# Fitting a minibinder to the SIS domain of glucokinase regulatory protein

A protein surface that mixes hydrophobic and charged side chains poses a chemical problem: a binder has to cover the oily patches without stranding polar groups away from water. Here that surface was a largely helical site on the SIS domain of glucokinase regulatory protein from Xenopus laevis, and the binder was a 68-residue miniprotein.

Target sequence: TATSLQKKGHLYILGWGTLGLVGIMDAVECVPTYQADWRDVRGFITGGYHSIENKEGDLSSLGPQFSISHEDFVKNVLPSVSETDTVLLIFTLDDDLNQIEKLVALVKEKTSNIQVICHATAGQYLPNSLKKTIPSIIGLTWPILFLEYEGAFIQKFQRELSTKWILDTVTSGAYTLRGK

Starting binder sequence: QEYARRLMRIVFNYYLRQAYEHATNSRQRRAIDRIEEAFDRAFRRTDTKRMARRVRRLFERLFFILLQ

The two are predicted to dock like this:
């Protein structure tokens, strides 16, 4: 990720579920925080604006910078992705792993720079087919106890907060190396 | 820039809705109210760079309220 931004490449963050919202938040913060071009770091969420159910509806018609769905990424962005770019996937082992494998295959046609942040609950394992195709994986395993103690909601927020801190470190480090 | 401000508001408002739905007492709701007011002030009164910095801190505060 830092290497891509150092070479003036782009970082694309694709998140499944509300992890996509964390990616979008981190990406848009880069613009005012580092005086970055909006194209430098972009976030995408499964289902786009439908997953957010925001009051303003689908904002994609206002311009390409507002496109946030995985479909928009595949259709409109991926064709221009090159080896200088990095694609970061953020998901849990409860997400649709077949969909994730298909997306990884499409991305690998454009760049080898695929990175993953994967959240698991104890006892879950990342399939070997995904491990084989992804060169860089950050795995976070959470105890089952959080799930038993209203844990689905609390575990969700802990995943999102930890992901946000990881992303903050990555993007601030990348921009520091770029001289920002 | 309007791009960053609009998306930050949309994402933050989503998390505010989630926080209100999971709040279990009036103390948590009042804490969430204060965060919402601080966000609205930052959104109205600060440039985009200061807003991004304040939103980042408010986002963390919101999560910690719900972890308690």
């Amino acid at each position: 990720t830092a290497t891509s931004l150092q070479k003036k490449g782009h970082l694309y963050i694709l998140g499944w579920g509300t992890l996509g919202l964390v990616g979008i938040m981190d990406a848009v913060e880069c613009v005012p925080t580092y005086q970055a071009d909006w194209r430098d770091v972009r976030g995408f969420i499964t289902g786009g604006y439908h997953s957010i159910e925001n009051k303003e509806g689908d904002l994609s018609s206002l311009g390409p910078q507002f496109s946030i769905s995985h479909e928009d990424f595949v259709k409109n962005v991926l064709p221009s992705v090159s080896e200088t770019d990095t694609v970061l996937l953020i998901f849990t082992l409860d997400d649709d792993l077949n969909q994730i494998e298909k997306l990884v295959a499409l991305v690998k046609e454009k760049t080898s720079n695929i990175q993953v942040i994967c959240h698991a609950t104890a006892g879950q394992y990342l399939p070997n087919s995904l491990k084989k195709t992804i060169p860089s994986i950050i795995g976070l395993t959470w105890p089952i106890l959080f799930l038993e103690y209203e844990g689905a909601f609390i575990q969700k927020f802990q995943r999102e907060l930890s992901t946000k801190w990881i992303l903050d470190t990555v993007t601030s480090g990348a921009y520091t190396l770029r001289g920002k | 820039q309007e791009y960053a401000r609009r998306l930050m508001r949309i994402v933050f408002n989503y998390y505010l809705r989630q926080a209100y739905e999971h709040a279990t007492n009036s103390r948590q709701r009042r804490a969430i109210d204060r965060i919402e007011e601080a966000f609205d002030r930052a959104f109205r009164r600060t440039d985009t760079k200061r807003m991004a910095r304040r939103v980042r801190r408010l986002f963390e505060r919101l999560f910690f309220i719900l972890l308690q």

All structures were predicted, and every change in binding came from a computational model's assessment of those interfaces, not from measurement. Each candidate was made from, and compared with, the best design up to that point, called the parent sequence. Replacements always refer to the binder.

## Helix 1 and helix 3 of the binder

The first candidate, Y3R, scored about level with the starting sequence. Neither could be placed on the target with confidence, so there were no contacts by which to compare tyrosine and arginine near the beginning of helix 1.

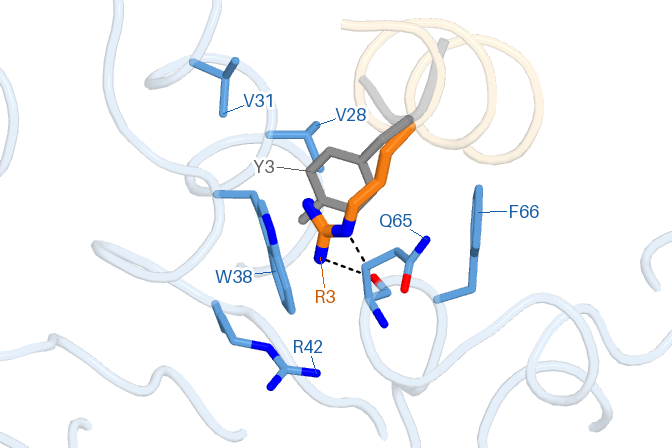
Y3R is shown with target V28, V31, W38, R42, Q65 and F66, with the old side chain gray, the new one orange and target residues blue. Here and below, any dashes link polar atoms that lie close in one sampled model; some don't hold up in repeat predictions, and the text doesn't count them.

Y3R+L66V left predicted affinity essentially unchanged. Combining the arginine with a shorter side chain in helix 3 still gave no reliable binding geometry.

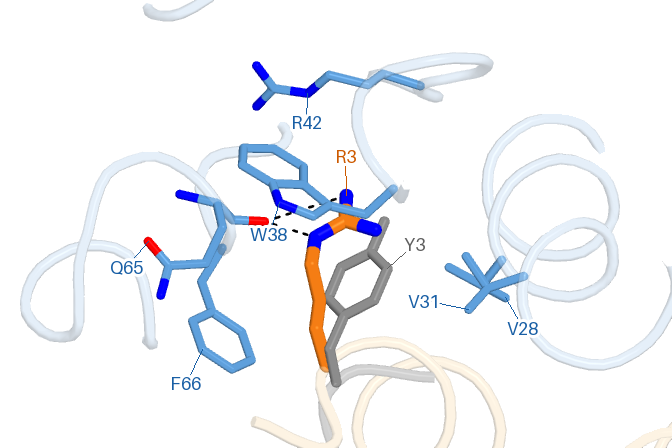
Y3R appears beside target V28, V31, W38, R42, Q65 and F66.

Y14H was expected to make little difference to affinity. With a smaller, more polar ring midway along helix 1, the binder's placement remained uncertain.

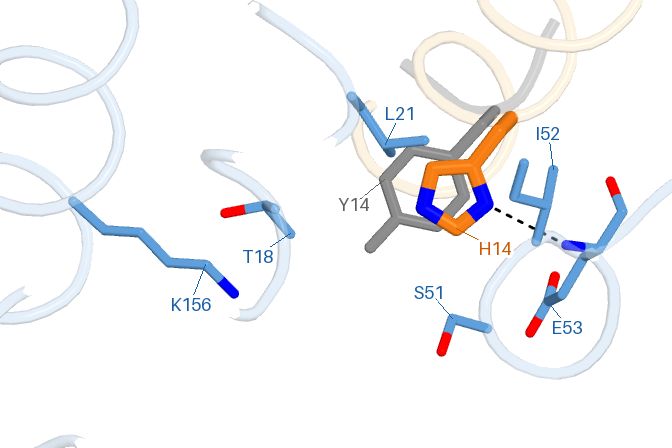
Y14H is drawn with target T18, L21, S51, I52, E53 and K156.

E60F also scored alongside the starting design. Exchanging a helix 3 carboxylate for an aromatic ring did not settle how the binder docked, and the start remained the parent sequence.

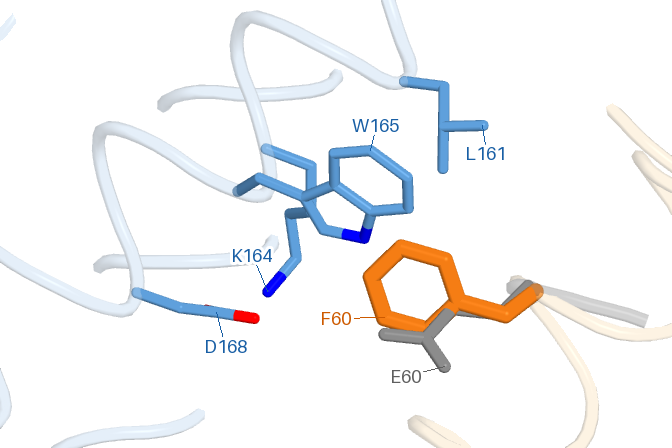
E60F is shown near target L161, K164, W165 and D168.

With Y3R+H22Y+F63H, predicted affinity increased, and the model now gave a defined interface. Binder R3 lay against target Q65 and F66, while binder Y22 met target F153 and F157. From helix 3, binder H63 also touched target F157 and hydrogen-bonded to target E160. Histidine can offer both a ring surface and a hydrogen bond, whereas phenylalanine offers only the ring. Since Y3R alone had changed little, the replacements around this aromatic patch probably mattered, although neither was isolated. All three were carried forward.

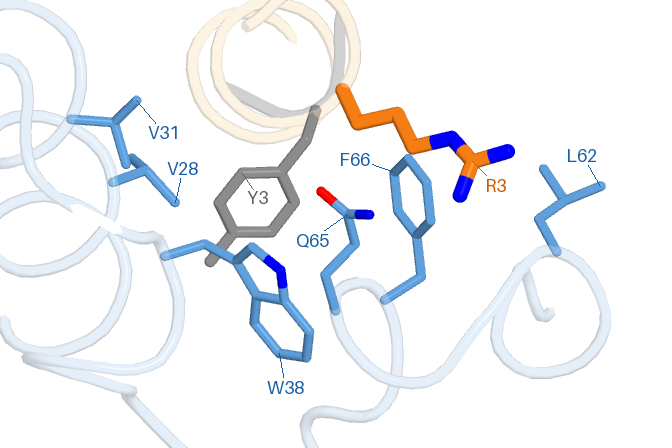
Y3R is shown among target V28, V31, W38, L62, Q65 and F66.

## The hydrophobic center and its polar border

M8F+V11I+L66V brought no appreciable change in predicted affinity. Binder F8 kept methionine's contacts with target V28 and E29 but lost M25. At binder position 11, packing shifted from target L21 and M25 to I24 and M25, and binder V66 reached target F153 as well as F157. Other contacts came and went, suggesting a rearranged fit of similar quality. The replacements were not kept.

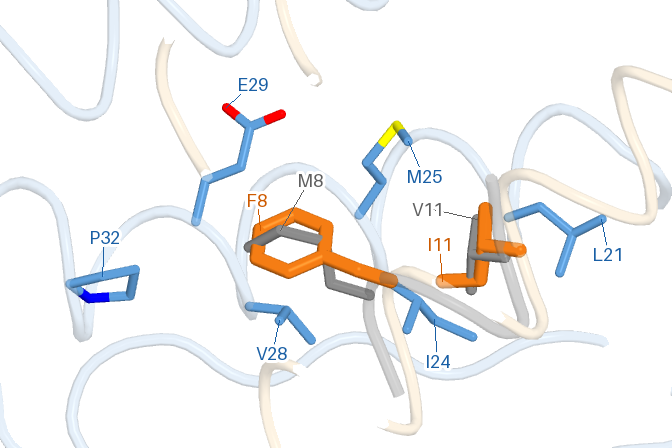
M8F+V11I is drawn with target L21, I24, M25, V28, E29 and P32.

R9N+Q18H scored slightly below the parent sequence. Binder position 9 had no persistent partner before or after. Binder Q18 had hydrogen-bonded to target K156 and E160; histidine preserved the K156 bond and the local packing but lost the bond to E160. A flexible amide that both donates and accepts may suit these opposite charges better, though R9N could also have contributed.

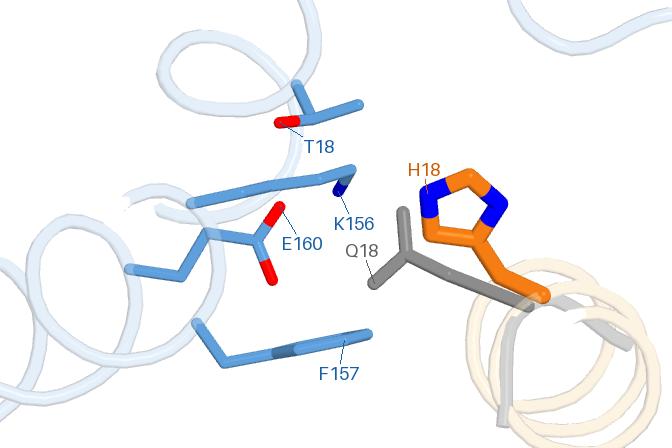
Q18H appears with target T18, K156, F157 and E160.

## The binder's N-terminus and the helix 3 flank

Q1S produced a large increase in predicted affinity and entered the parent sequence. The binder's terminal glutamine had rested against target V31, whereas serine made no lasting contact. Binder T48 and M51 also lost their packing against target P32. These contact losses did not explain the gain.

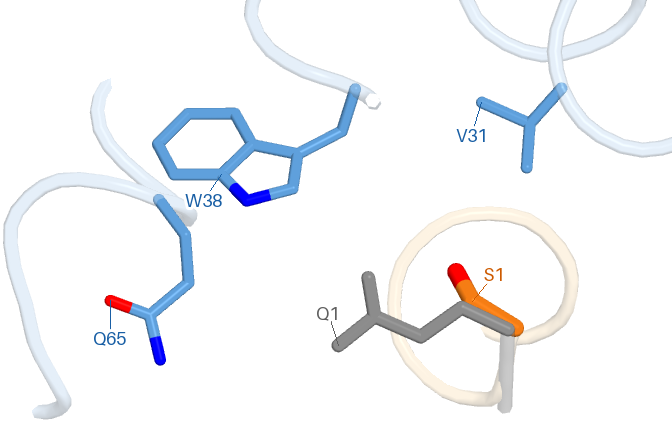
Q1S is shown with target V31, W38 and Q65.

The candidate V11I+E60F scored on a par with the parent sequence and was set aside. Binder I11 touched target L21, I24 and M25, just as valine had. Binder F60 removed a negative charge close to target D168 and added packing on target K164, but gave up a hydrogen bond to target W165. Nearby, binder F64 lost contact with target L161 and W165. Any relief from repulsion may have been offset by these losses.

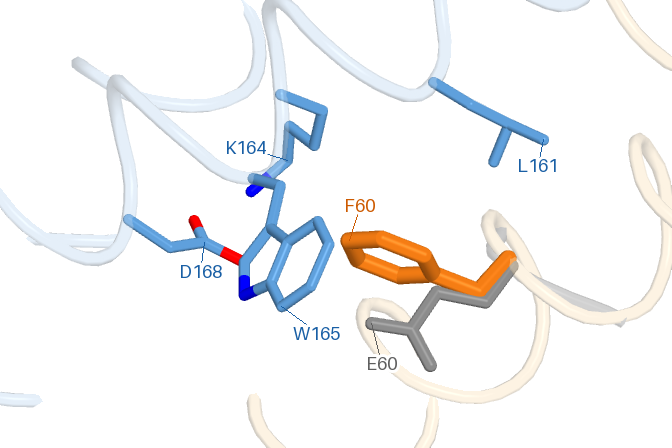
E60F is drawn beside target L161, K164, W165 and D168.

R3Y, a return to the starting residue, was expected to enhance affinity. Binder R3 had contacted target W38, Q65 and F66 and hydrogen-bonded to the Q65 backbone, but its positive charge sat close to target R42. Tyrosine gave up the hydrogen bond, retained the packing and extended it to target V28 and V31. Less repulsion, more hydrophobic coverage or both could account for the improvement. The replacement was carried forward.

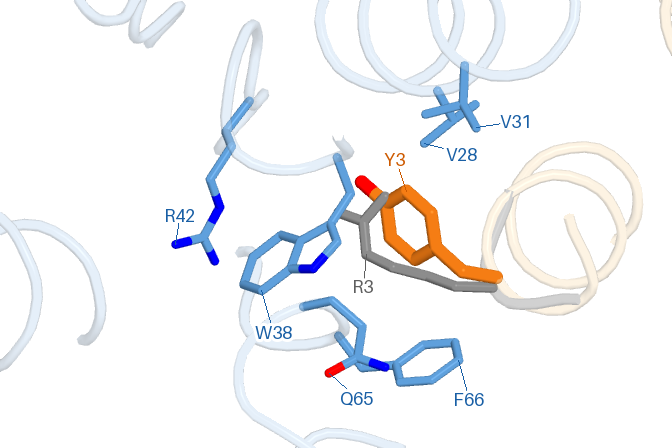
R3Y is shown among target V28, V31, W38, R42, Q65 and F66.

## Along the binding faces of the helices

Predicted affinity held roughly steady with M8L+Q18E+Y22H. Binder L8 reproduced methionine's contacts. Binder E18 formed a salt bridge with target K156, but placed a negative charge beside target E160, where glutamine had made a hydrogen bond. Binder H22 still touched target F153 but, unlike tyrosine, missed F157. The gains and costs may have cancelled, and the parent sequence was retained.

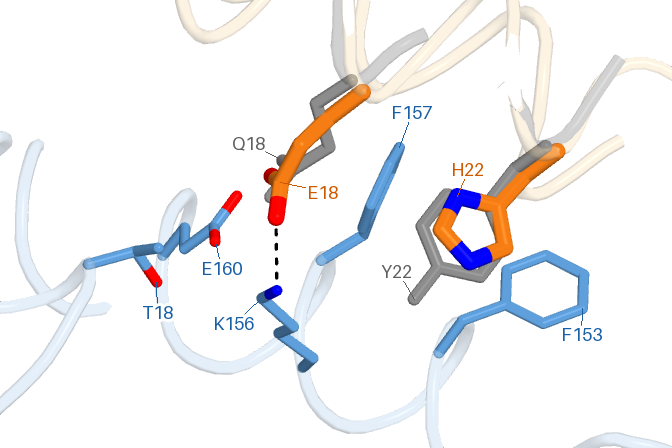
Q18E+Y22H appears with target T18, F153, K156, F157 and E160.

V11W+Y15V scored far below the parent sequence. Binder Y15 had hydrogen-bonded to the target backbone at T18 and V22 while lying against L21; valine, short and without a hydroxyl, maintained none of this. Binder W11 contacted the same target residues as valine, L21 and M25, despite its much greater bulk. Losing the tyrosine's interactions was a plausible cause, but crowding by tryptophan could not be excluded.

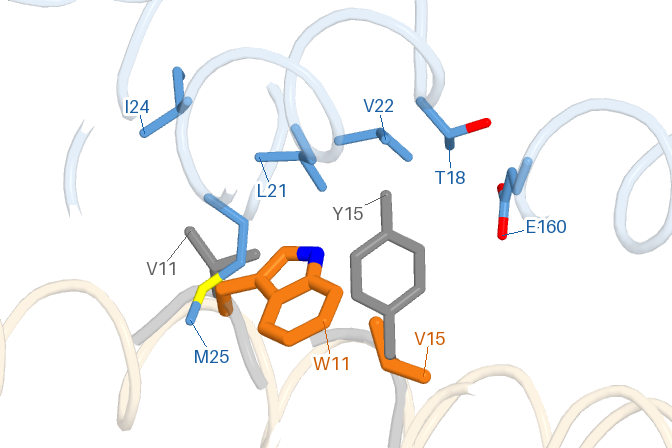
V11W+Y15V is drawn with target T18, L21, V22, I24, M25 and E160.

With Y3R+F64Y+L66V, predicted affinity decreased. Arginine at binder position 3 again approached target R42 and lacked tyrosine's contacts with target V28 and V31. Binder Y64 kept the packing against target L161 and W165, and binder V66 added target F153. Because the single replacement R3Y had helped, its reversal was the likeliest source of the decline.

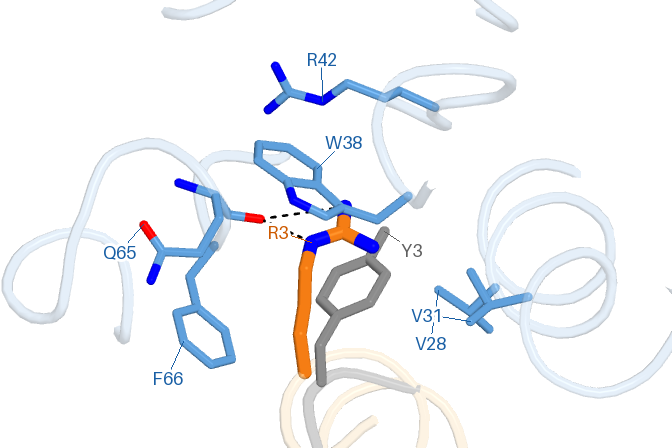
Y3R is shown beside target V28, V31, W38, R42, Q65 and F66.

M8F+V11I was expected to leave affinity much as it was. Binder F8 covered the same target residues as methionine, and binder I11 added target I24. Elsewhere, hydrogen bonds to target T33 and W165 disappeared, as did the contact between binder Y22 and target F153. These modestly larger hydrophobic side chains again seemed tolerated without benefit, and were not adopted.

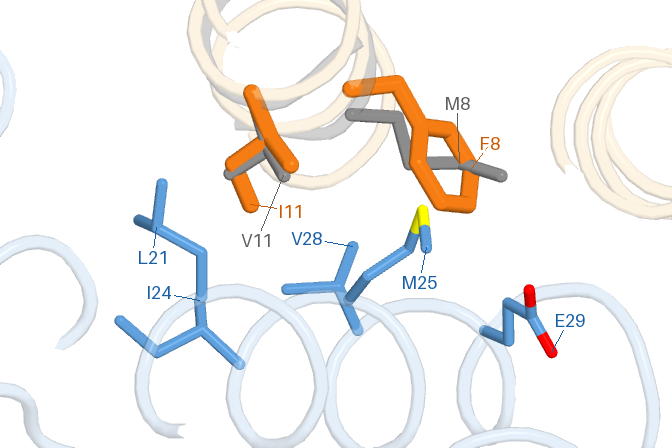
M8F+V11I appears among target L21, I24, M25, V28 and E29.

## Around target F66 and E29

R6Y scored about the same as the parent sequence, which stayed in place. Binder R6 had formed a salt bridge with target E56 and leaned on target F66. Tyrosine exchanged the ion pair for contacts with target L59 and L62 while keeping F66, apparently an even trade.

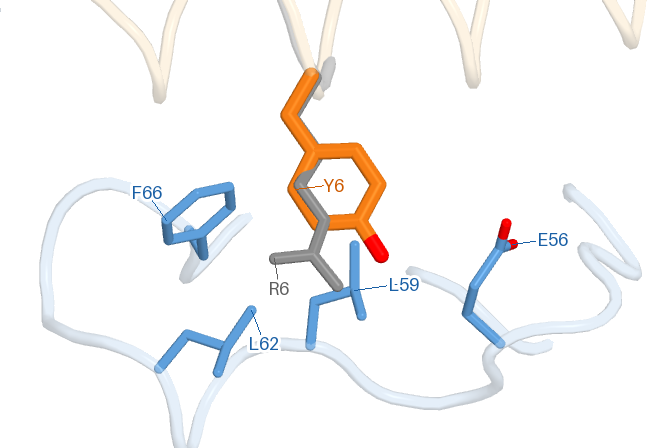
R6Y is drawn with target E56, L59, L62 and F66.

Y3S+R6D scored above the parent sequence and replaced it. Binder S3 kept only target Q65 and F66 from tyrosine's contacts, and binder D6 kept target F66 but lost the salt bridge to E56. Meanwhile, binder A4 moved from target P32 to V31, binder L7 gained target I68, and binder I10 gained target E56. Smaller side chains may have let helix 1 settle differently, but the contacts at the replaced positions did not explain the increase, and neither replacement was tested alone. A large ring at position 3 was evidently dispensable in this setting.

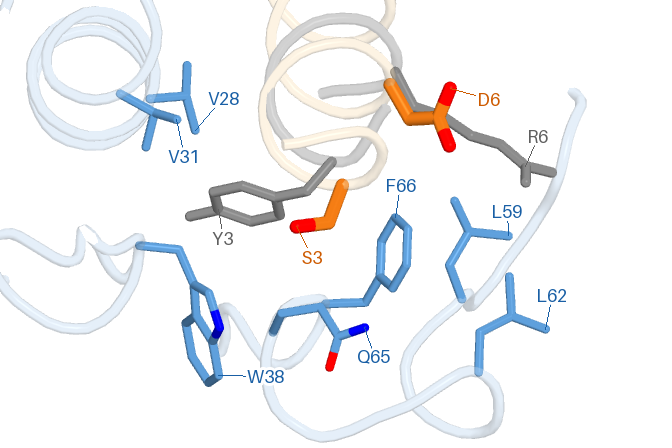
Y3S+R6D is shown with target V28, V31, W38, L59, L62, Q65 and F66.

F12Y+V55R was expected to reduce affinity. Binder Y12 kept its contact with target M25 and added a hydrogen bond to target E29. Binder R55 formed a salt bridge with that same glutamate, which valine had only grazed. However, binder S3, A4 and M8 lost contact with target Q65, V31 and M25, respectively. The new polar interactions may not have repaid the disturbed packing and the cost of removing water from polar groups.

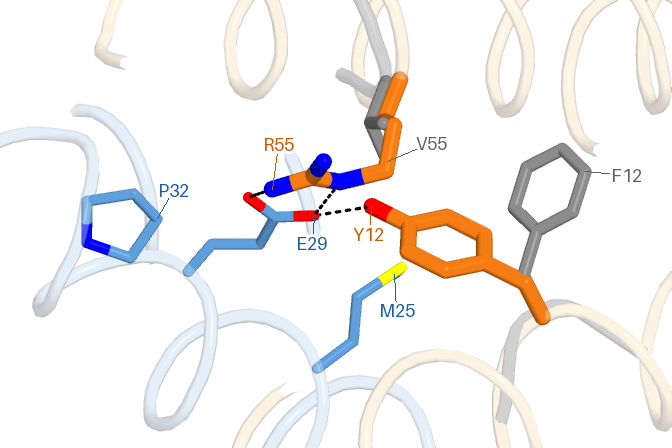
F12Y+V55R appears beside target M25, E29 and P32.

## The interface as a whole

The best design carried Q1S+Y3S+R6D+H22Y+F63H relative to the start. It scored far above the starting sequence, and its interface was predicted with confidence.

Final binder sequence: SESARDLMRIVFNYYLRQAYEYATNSRQRRAIDRIEEAFDRAFRRTDTKRMARRVRRLFERLHFILLQ

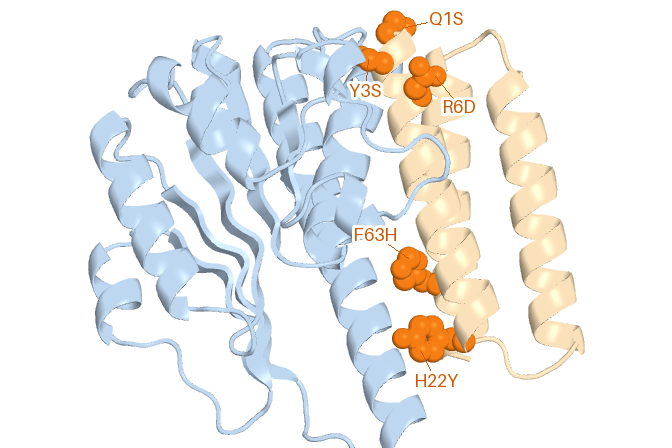
The whole final complex is shown with the target pale blue, the binder pale orange and the side chains that differ from the start as orange spheres.

The predictions favored a hydrophobic stripe on binder helix 1, with L7, M8, V11 and F12 covering the target helix that bears L21, I24, M25 and V28. Leucine or phenylalanine at binder position 8 and isoleucine at 11 were tolerated in combinations. Beside this stripe, the preferred design kept tyrosine at 15 to reach the target backbone and glutamine at 18 to bridge target K156 and E160.

The target's F153 and F157 patch was covered by binder Y22, H63, L66 and L67. Here the predictions favored the set containing tyrosine at 22 and histidine at 63, the latter also bonding to target E160. At the binder's N-terminal end they favored serine at 1, and serine at 3 together with aspartate at 6.

Once the binder had a defined placement, the predictions argued against arginine at position 3 near target R42, against tryptophan at 11 combined with loss of the tyrosine at 15, and against tyrosine at 12 paired with arginine at 55. Extra salt bridges or larger side chains were not in themselves a route to higher predicted affinity.